A binder for this site on the DUF493 domain-containing protein of Ceratopteris richardii has to satisfy several kinds of chemistry at once. The edge of a target strand offers backbone groups that need hydrogen-bond partners, while the neighboring helix and loops mix nonpolar side chains with charged ones. The problem is to cover the greasy surface without leaving a buried polar group unpaired.

Target sequence: MANGVDRSVEIIEGPEPGYFEVHVRCPKRPTVVELVIIAVERMSSRLYSLNLSMEPSISLSVVAKKAEGRTSEDLAILHDMLKALIDVP

Starting minibinder, 68 residues: MTRIPVFIKYSKDALEAIKDLVFNNADEAYEGDDYLLFFFDFYSEGDIEHFRRVLFEVLRRLRPFRAQ

Predicted structure:
Amino acid sequence: MANGVDRSVEIIEGPEPGYFEVHVRCPKRPTVVELVIIAVERMSSRLYSLNLSMEPSISLSVVAKKAEGRTSEDLAILHDMLKALIDVP
Amino acid sequence: MTRIPVFIKYSKDALEAIKDLVFNNADEAYEGDDYLLFFFDFYSEGDIEHFRRVLFEVLRRLRPFRAQ
């Protein structure tokens, strides 16, 4: 790790149509993982995998499929919402 | 049928707090020194609710360890 506090959100679409990955890294906080999962679920018809590490900080990766009617613009909104969530001091 | 993997890496004490819940409710589970890997098999919409309930209870039990 190159920086002191690592706070990042990355959303990657594909390669299968409708699939996306959410990758979140942030300091440990009591409810942050739950809030991220809830936000991802609102954009999703199904979750396909969850990979969570909590040491030394939170690293969460979720693979999901977009709910019907959701677009790449919705995922951009999700990214901004998750970034705001993890940036709270 | 879809199989959803959940991988949780954390301290031994944290994993001990959730181990019985995981092994009693997941379709298959494995433990190491600093991780639990467990799977849920989805045949119907009811299985999705079961997965969600177990997952959120796991996270609830882990909350005290995230405050340390």

All structures and binding effects here come from computation, and it would take experiments to confirm them.

In the starting design, the binder's first strand pairs with the target strand, with binder Pro5, Phe7 and Lys9 making backbone hydrogen bonds along target Leu50, Leu52 and Met54. The binder's second helix lies against the target helix, where it meets the target's Val33, Ile37 and Ile38 and the acidic Glu34 and Glu41. Each variant is built on and compared with the current lead, the best design up to that point.

What does I48Y, in the binder's second helix, do to the starting design?

Result: I48Y is predicted to improve binding greatly, and the variant becomes the current lead. Binder Ile48 has no lasting contact with the target. The tyrosine reaches across to lie against target Arg46 and Leu47, and it hydrogen-bonds to target Glu41 and the Leu47 backbone. A long aromatic side chain with a polar tip probably suits this partly polar spot, enough to outweigh the lost contact between binder Leu55 and target Ile37.

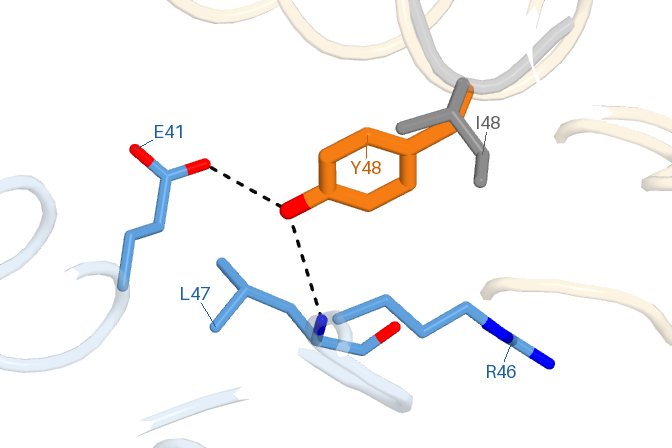
I48Y is shown with the old side chain in gray, the new one in orange, and target Glu41, Arg46 and Leu47 in blue. Here and below, any dashes link polar atoms that lie close in one sampled model; the text follows the consensus of the predictions, so the two can differ.

How does the binder fare with Y10F in the loop after its first strand and R60P in its second helix?

Result: The pair is predicted to be deleterious and is not kept. Binder Phe10 rests on target Met54 and Glu55 just as the tyrosine does, and position 60 only grazes target Glu34 with either residue, so the contacts do not explain the loss. Proline lacks the backbone NH that a helix needs, which makes R60P a plausible cause, but neither change is tested alone.

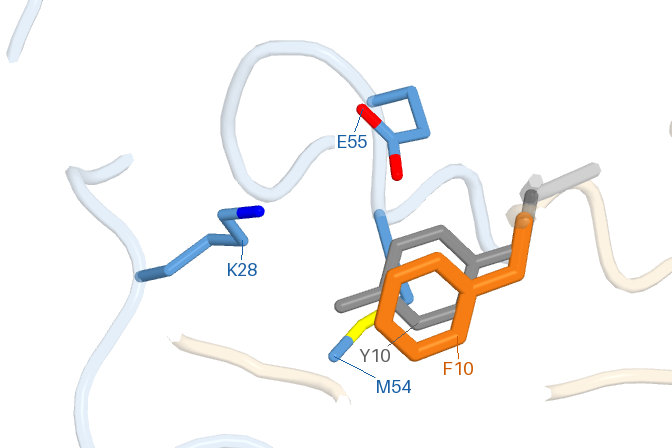
Y10F is shown with target Lys28, Met54 and Glu55.

What follows from combining F42I, in the binder's third strand, with R66L, at the end of its second helix?

Result: Predicted affinity is much higher, and both changes enter the current lead. Binder Arg66 forms a salt bridge with target Glu34, hydrogen-bonds to the Pro30 backbone and touches Pro30 and Met54. Leu66 gives up those polar bonds and settles against target Lys28, Arg29 and Met54. Meanwhile, Ile42 loses most of the contact that binder Phe42 makes with target Arg46, which now forms a salt bridge with binder Glu45.

Elsewhere, binder Thr2 gains contact with target Tyr48, while the binder's own Tyr48 loses its bond to target Glu41 and its packing against Leu47. Leucine may fit the target loops better than arginine, or the smaller residue at 42 may free target Arg46 for a better partner. The credit cannot be assigned to either change.

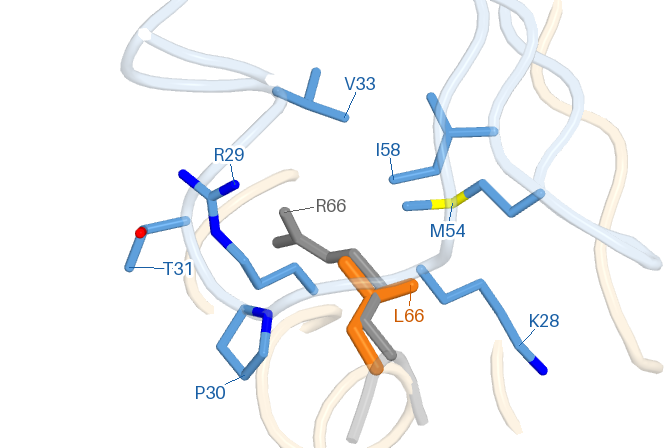
R66L is shown among target Lys28, Arg29, Pro30, Thr31, Val33, Met54 and Ile58.

What is the effect of I4A in the binder's first strand?

Result: This variant is inferior by the score, so the current lead stands. Binder Ile4 lies against the ring of target Tyr48, which alanine can hardly reach. The likely cost is the loss of nonpolar contact at this end of the paired strands.

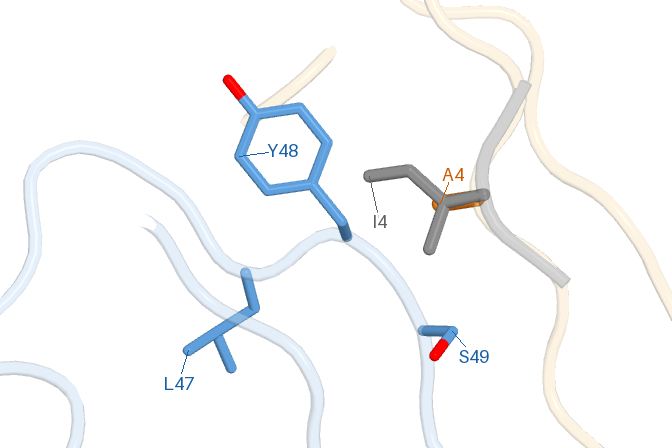
I4A is shown beside target Leu47, Tyr48 and Ser49.

And what does I4W do at the same position?

Result: I4W is predicted to impair binding severely, and Ile4 stays. The tryptophan touches target Leu47 as well as Tyr48, but binder Thr2 loses its contact with that tyrosine. With both a smaller and a larger residue doing worse, the position appears to need a side chain of about isoleucine's size and shape. Touching more of the target does not guarantee a better fit.

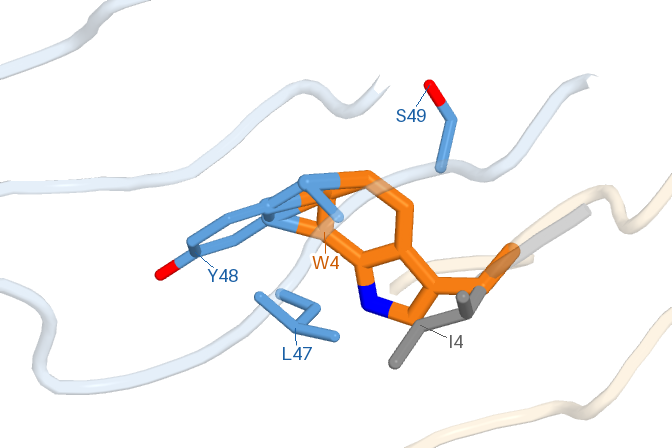
I4W is shown beside target Leu47, Tyr48 and Ser49.

How does F7K, in the middle of the binder's pairing strand, compare?

Result: F7K is predicted to be neutral and is not carried forward. Like the phenylalanine, binder Lys7 makes backbone hydrogen bonds with target Leu50 and Leu52 and leans on Asn51. The position seems to work mainly through its main chain, which both residues supply equally.

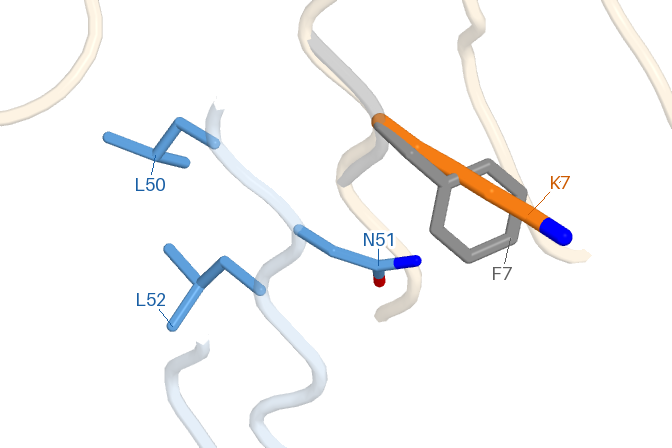
F7K is shown with target Leu50, Asn51 and Leu52.

What happens when F7Q is joined by A67L, near the binder's C terminus?

Result: Predicted affinity is essentially unchanged, and neither change is kept. Binder Gln7 retains the backbone bonds but loses the contact with target Asn51. Leu67 rests on target Pro30, which the alanine only brushes. The two effects could each be small or could cancel.

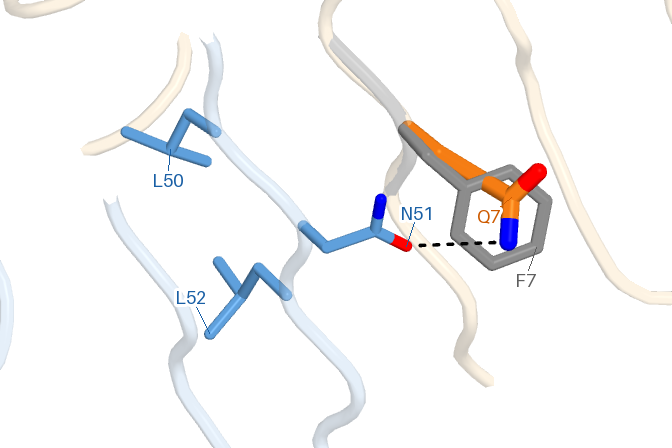
F7Q is shown with target Leu50, Asn51 and Leu52.

What does Y10A do in the loop after the binder's first strand?

Result: Y10A is computed to be favorable and joins the current lead. Binder Tyr10 contacts target Met54 and Glu55, whereas alanine touches only Met54. Farther away, binder Phe56 gains contact with target Glu41, and binder Arg63 with target Pro30. One reading is that removing a bulky ring lets the binder's helix seat better, although the local contacts alone do not account for the gain.

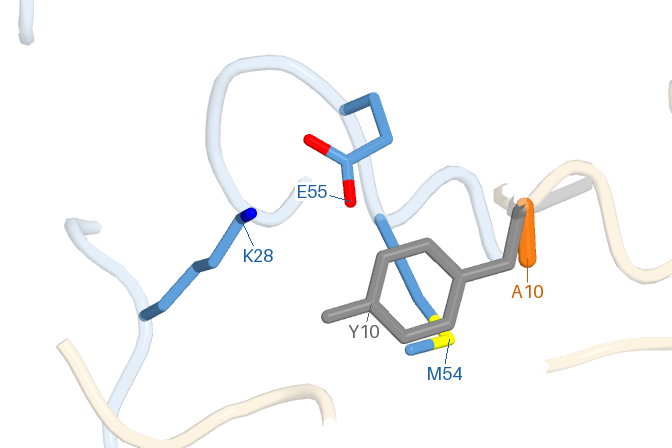
Y10A is shown with target Lys28, Met54 and Glu55.

How does the binder's first strand respond to P5R?

Result: The variant is level with the current lead by the score, so Pro5 remains. Arginine has the backbone NH that proline lacks, and it adds a main-chain hydrogen bond with target Tyr48 while keeping the one with Leu50. The proline's contact with target Ser49 disappears. Binder Leu55 also gains target Ile37 as binder Phe56 loses Glu41, so gains and losses may balance.

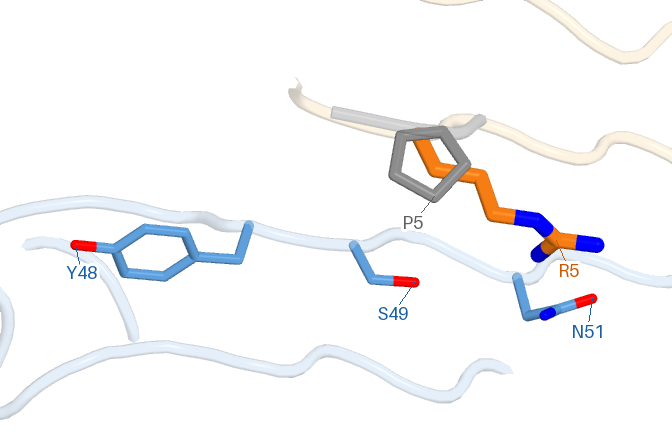
P5R is shown with target Tyr48, Ser49 and Asn51.

What comes of R63L in the binder's second helix?

Result: This change is computed to be neutral and is set aside. Leucine keeps the arginine's contacts with target Pro30 and Thr31 but no longer engages Glu34, and binder Leu66 loses touch with target Lys28. The salt bridge to Glu34 seems to add little on balance, as is common for charge pairs that compete with water.

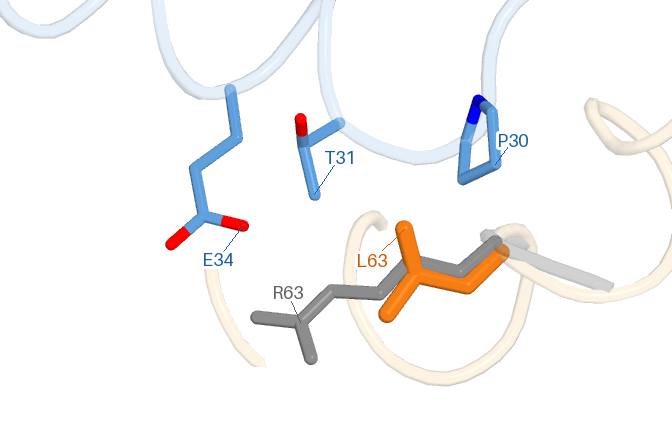
R63L is shown with target Pro30, Thr31 and Glu34.

What does F7K do now that the current lead carries Ala10?

Result: It is again predicted to be neutral, and Phe7 is retained. This time binder Lys7 loses the contact with target Asn51, but the backbone bonds to Leu50 and Leu52 persist. That supports the idea that strand pairing matters more here than the side chain.

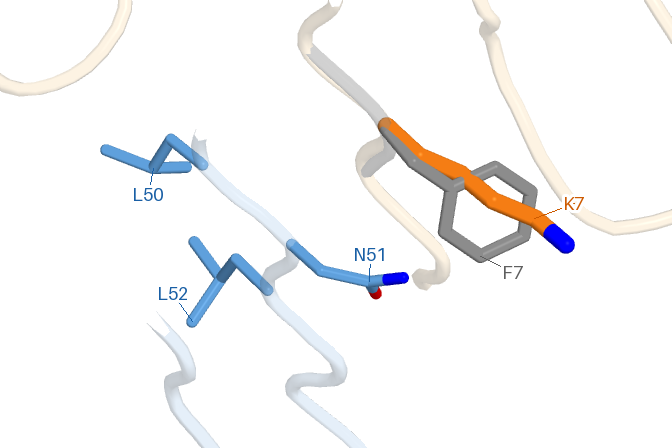
F7K is shown alongside target Leu50, Asn51 and Leu52.

How does F56V, where the binder's second helix faces the target helix, affect the design?

Result: Predicted affinity stays about the same, and the current lead is unchanged. Binder Phe56 spreads over target Glu34, Ile37, Ile38 and Glu41, while valine makes no persistent contact. Binder Arg63 also stops packing against target Glu34. The contacts do not explain why so much can be lost at no evident cost.

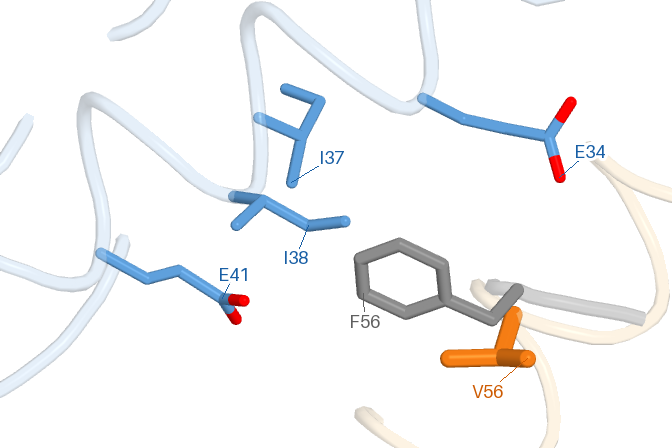
F56V is shown opposite target Glu34, Ile37, Ile38 and Glu41.

What about two polar replacements in that helix, R52N and F56S?

Result: Together they are predicted to be neutral, and neither is adopted. Binder Asn52 replaces the arginine's salt bridge and packing at target Glu41 with a hydrogen bond. Ser56 has no stable hold on the target, but binder Leu59 gains contact with target Ile37. That leucine may partly cover for the missing ring.

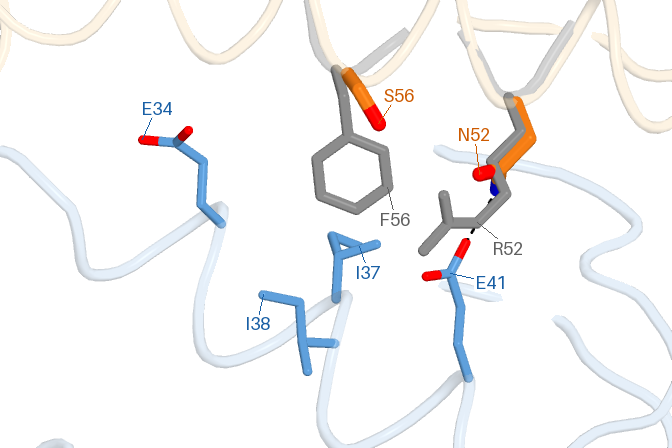
F56S and R52N are shown with target Glu34, Ile37, Ile38 and Glu41.

What is the effect of E45Y, early in the binder's second helix?

Result: The variant is neither superior nor inferior by the score, so Glu45 stays. The glutamate's salt bridge with target Arg46 is lost, and the tyrosine finds no regular partner. This charge pair, too, appears to contribute little by itself.

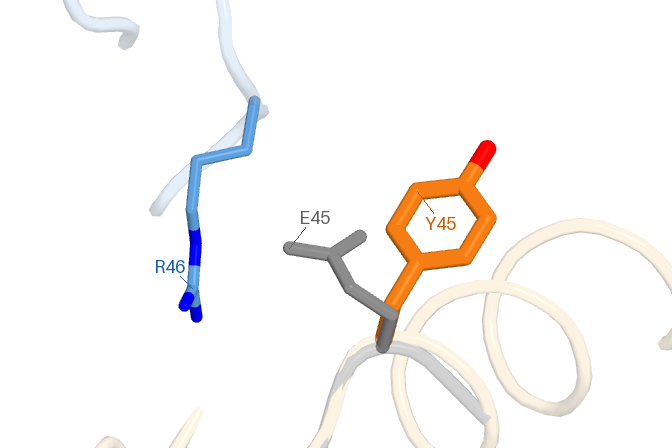
E45Y is shown near target Arg46.

How do S11T, in the loop after the binder's first strand, and F56H act together?

Result: The pair leaves predicted binding much as it is and is not kept. Binder Thr11 makes firmer contact with target Glu55 than serine does. His56 touches and hydrogen-bonds to target Glu41 but gives up Glu34, Ile37 and Ile38. Binder Leu59 and Leu66 pick up target Ile37 and Val33, respectively, while binder Arg63 loses its packing against Glu34. Contact seems to be redistributed along the helix without net gain.

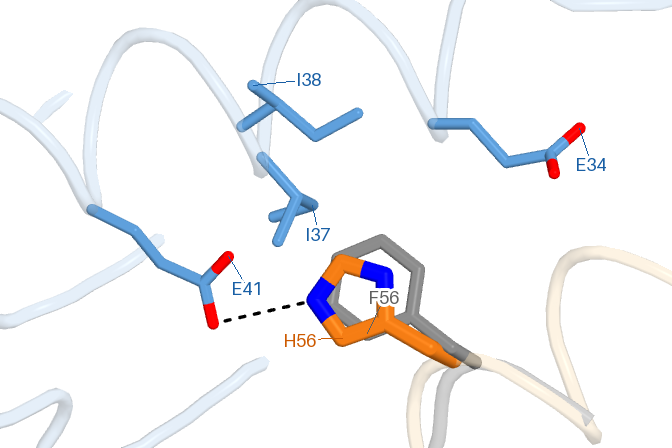
F56H is shown with target Glu34, Ile37, Ile38 and Glu41.

What happens when the binder takes F7K in its strand and R52Q in its helix?

Result: This combination is computed to be neutral, and the current lead holds. Binder Lys7 preserves the backbone pairing without touching target Asn51, and Gln52 hydrogen-bonds to target Glu41 in place of the salt bridge. As with asparagine, an uncharged polar partner for that glutamate appears adequate, though both are tested only alongside another change.

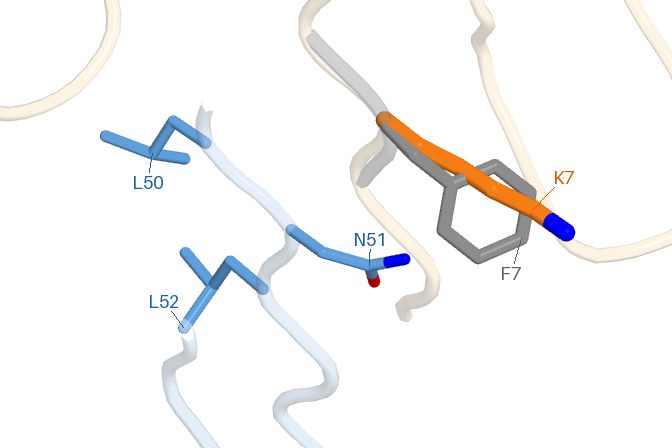
F7K is shown next to target Leu50, Asn51 and Leu52.

What does P5A do in the binder's first strand?

Result: Predicted affinity is about equal, and the change is not adopted. Like arginine, alanine adds a backbone bond with target Tyr48, keeps the one with Leu50 and loses the contact with Ser49. Again binder Leu55 gains target Ile37 and binder Phe56 loses Glu41. Because such different side chains give the same pattern, it probably comes from removing the proline.

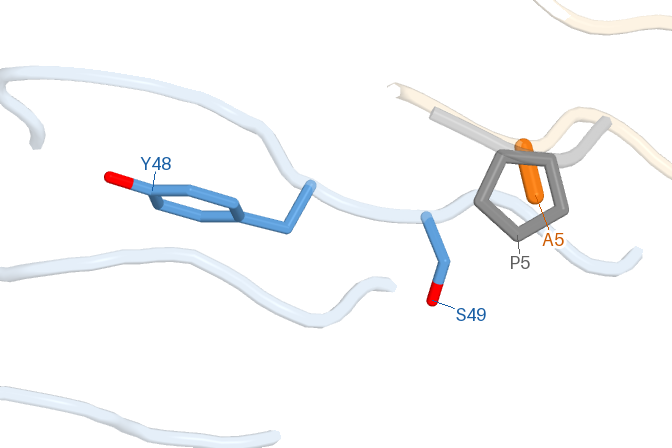
P5A is shown with target Tyr48 and Ser49.

How does the design fare with F56R in the binder's second helix?

Result: F56R is predicted to be neutral, and Phe56 remains. Although target Glu34 and Glu41 are nearby, the arginine forms no lasting contact to replace those of the ring, and binder Arg52 stops packing against Glu41. Placing a positive charge near acidic residues does not ensure a salt bridge.

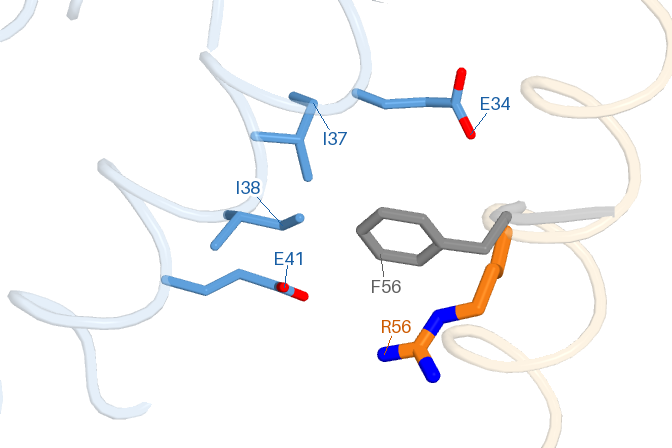
F56R is shown with target Glu34, Ile37, Ile38 and Glu41.

The best design overall carries Y10A, F42I, I48Y and R66L. It is far superior to the start by the score, and its interface is predicted with confidence.

Final sequence: MTRIPVFIKASKDALEAIKDLVFNNADEAYEGDDYLLFFFDIYSEGDYEHFRRVLFEVLRRLRPFLAQ

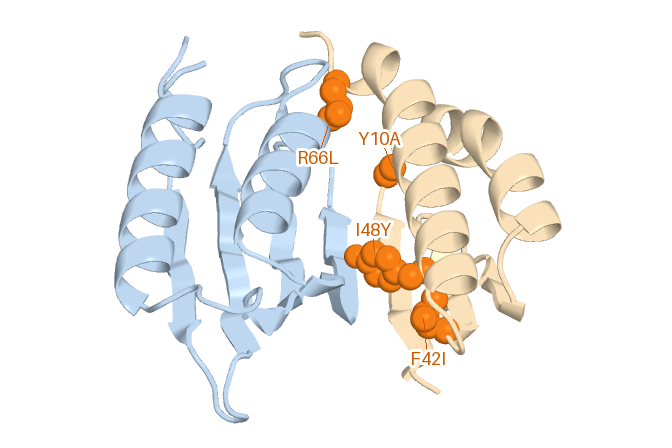
The whole final complex is shown with the target in pale blue, the binder in pale orange and the side chains that differ from the start as orange spheres.

Against this target, the predictions favor a binder strand whose backbone at positions 5, 7 and 9 pairs with target Leu50, Leu52 and Met54, with nonpolar binder residues such as Val6, Ile8, Leu55 and Leu62 covering those same side chains. They favor a medium, branched side chain at binder position 4 against target Tyr48, a small one at 10 beside target Met54, and a tyrosine at 48 that reaches target Arg46 and the Leu47 backbone. Leucine at binder position 66, tucked against the target loops, is favored together with isoleucine at 42.

The side chains at binder positions 5, 7, 45, 52, 56 and 63 tolerate the replacements tried, so no single salt bridge there appears essential. What the predictions advise against is shrinking position 4 to alanine, enlarging it to tryptophan and, less certainly, placing proline inside the helix that faces the target.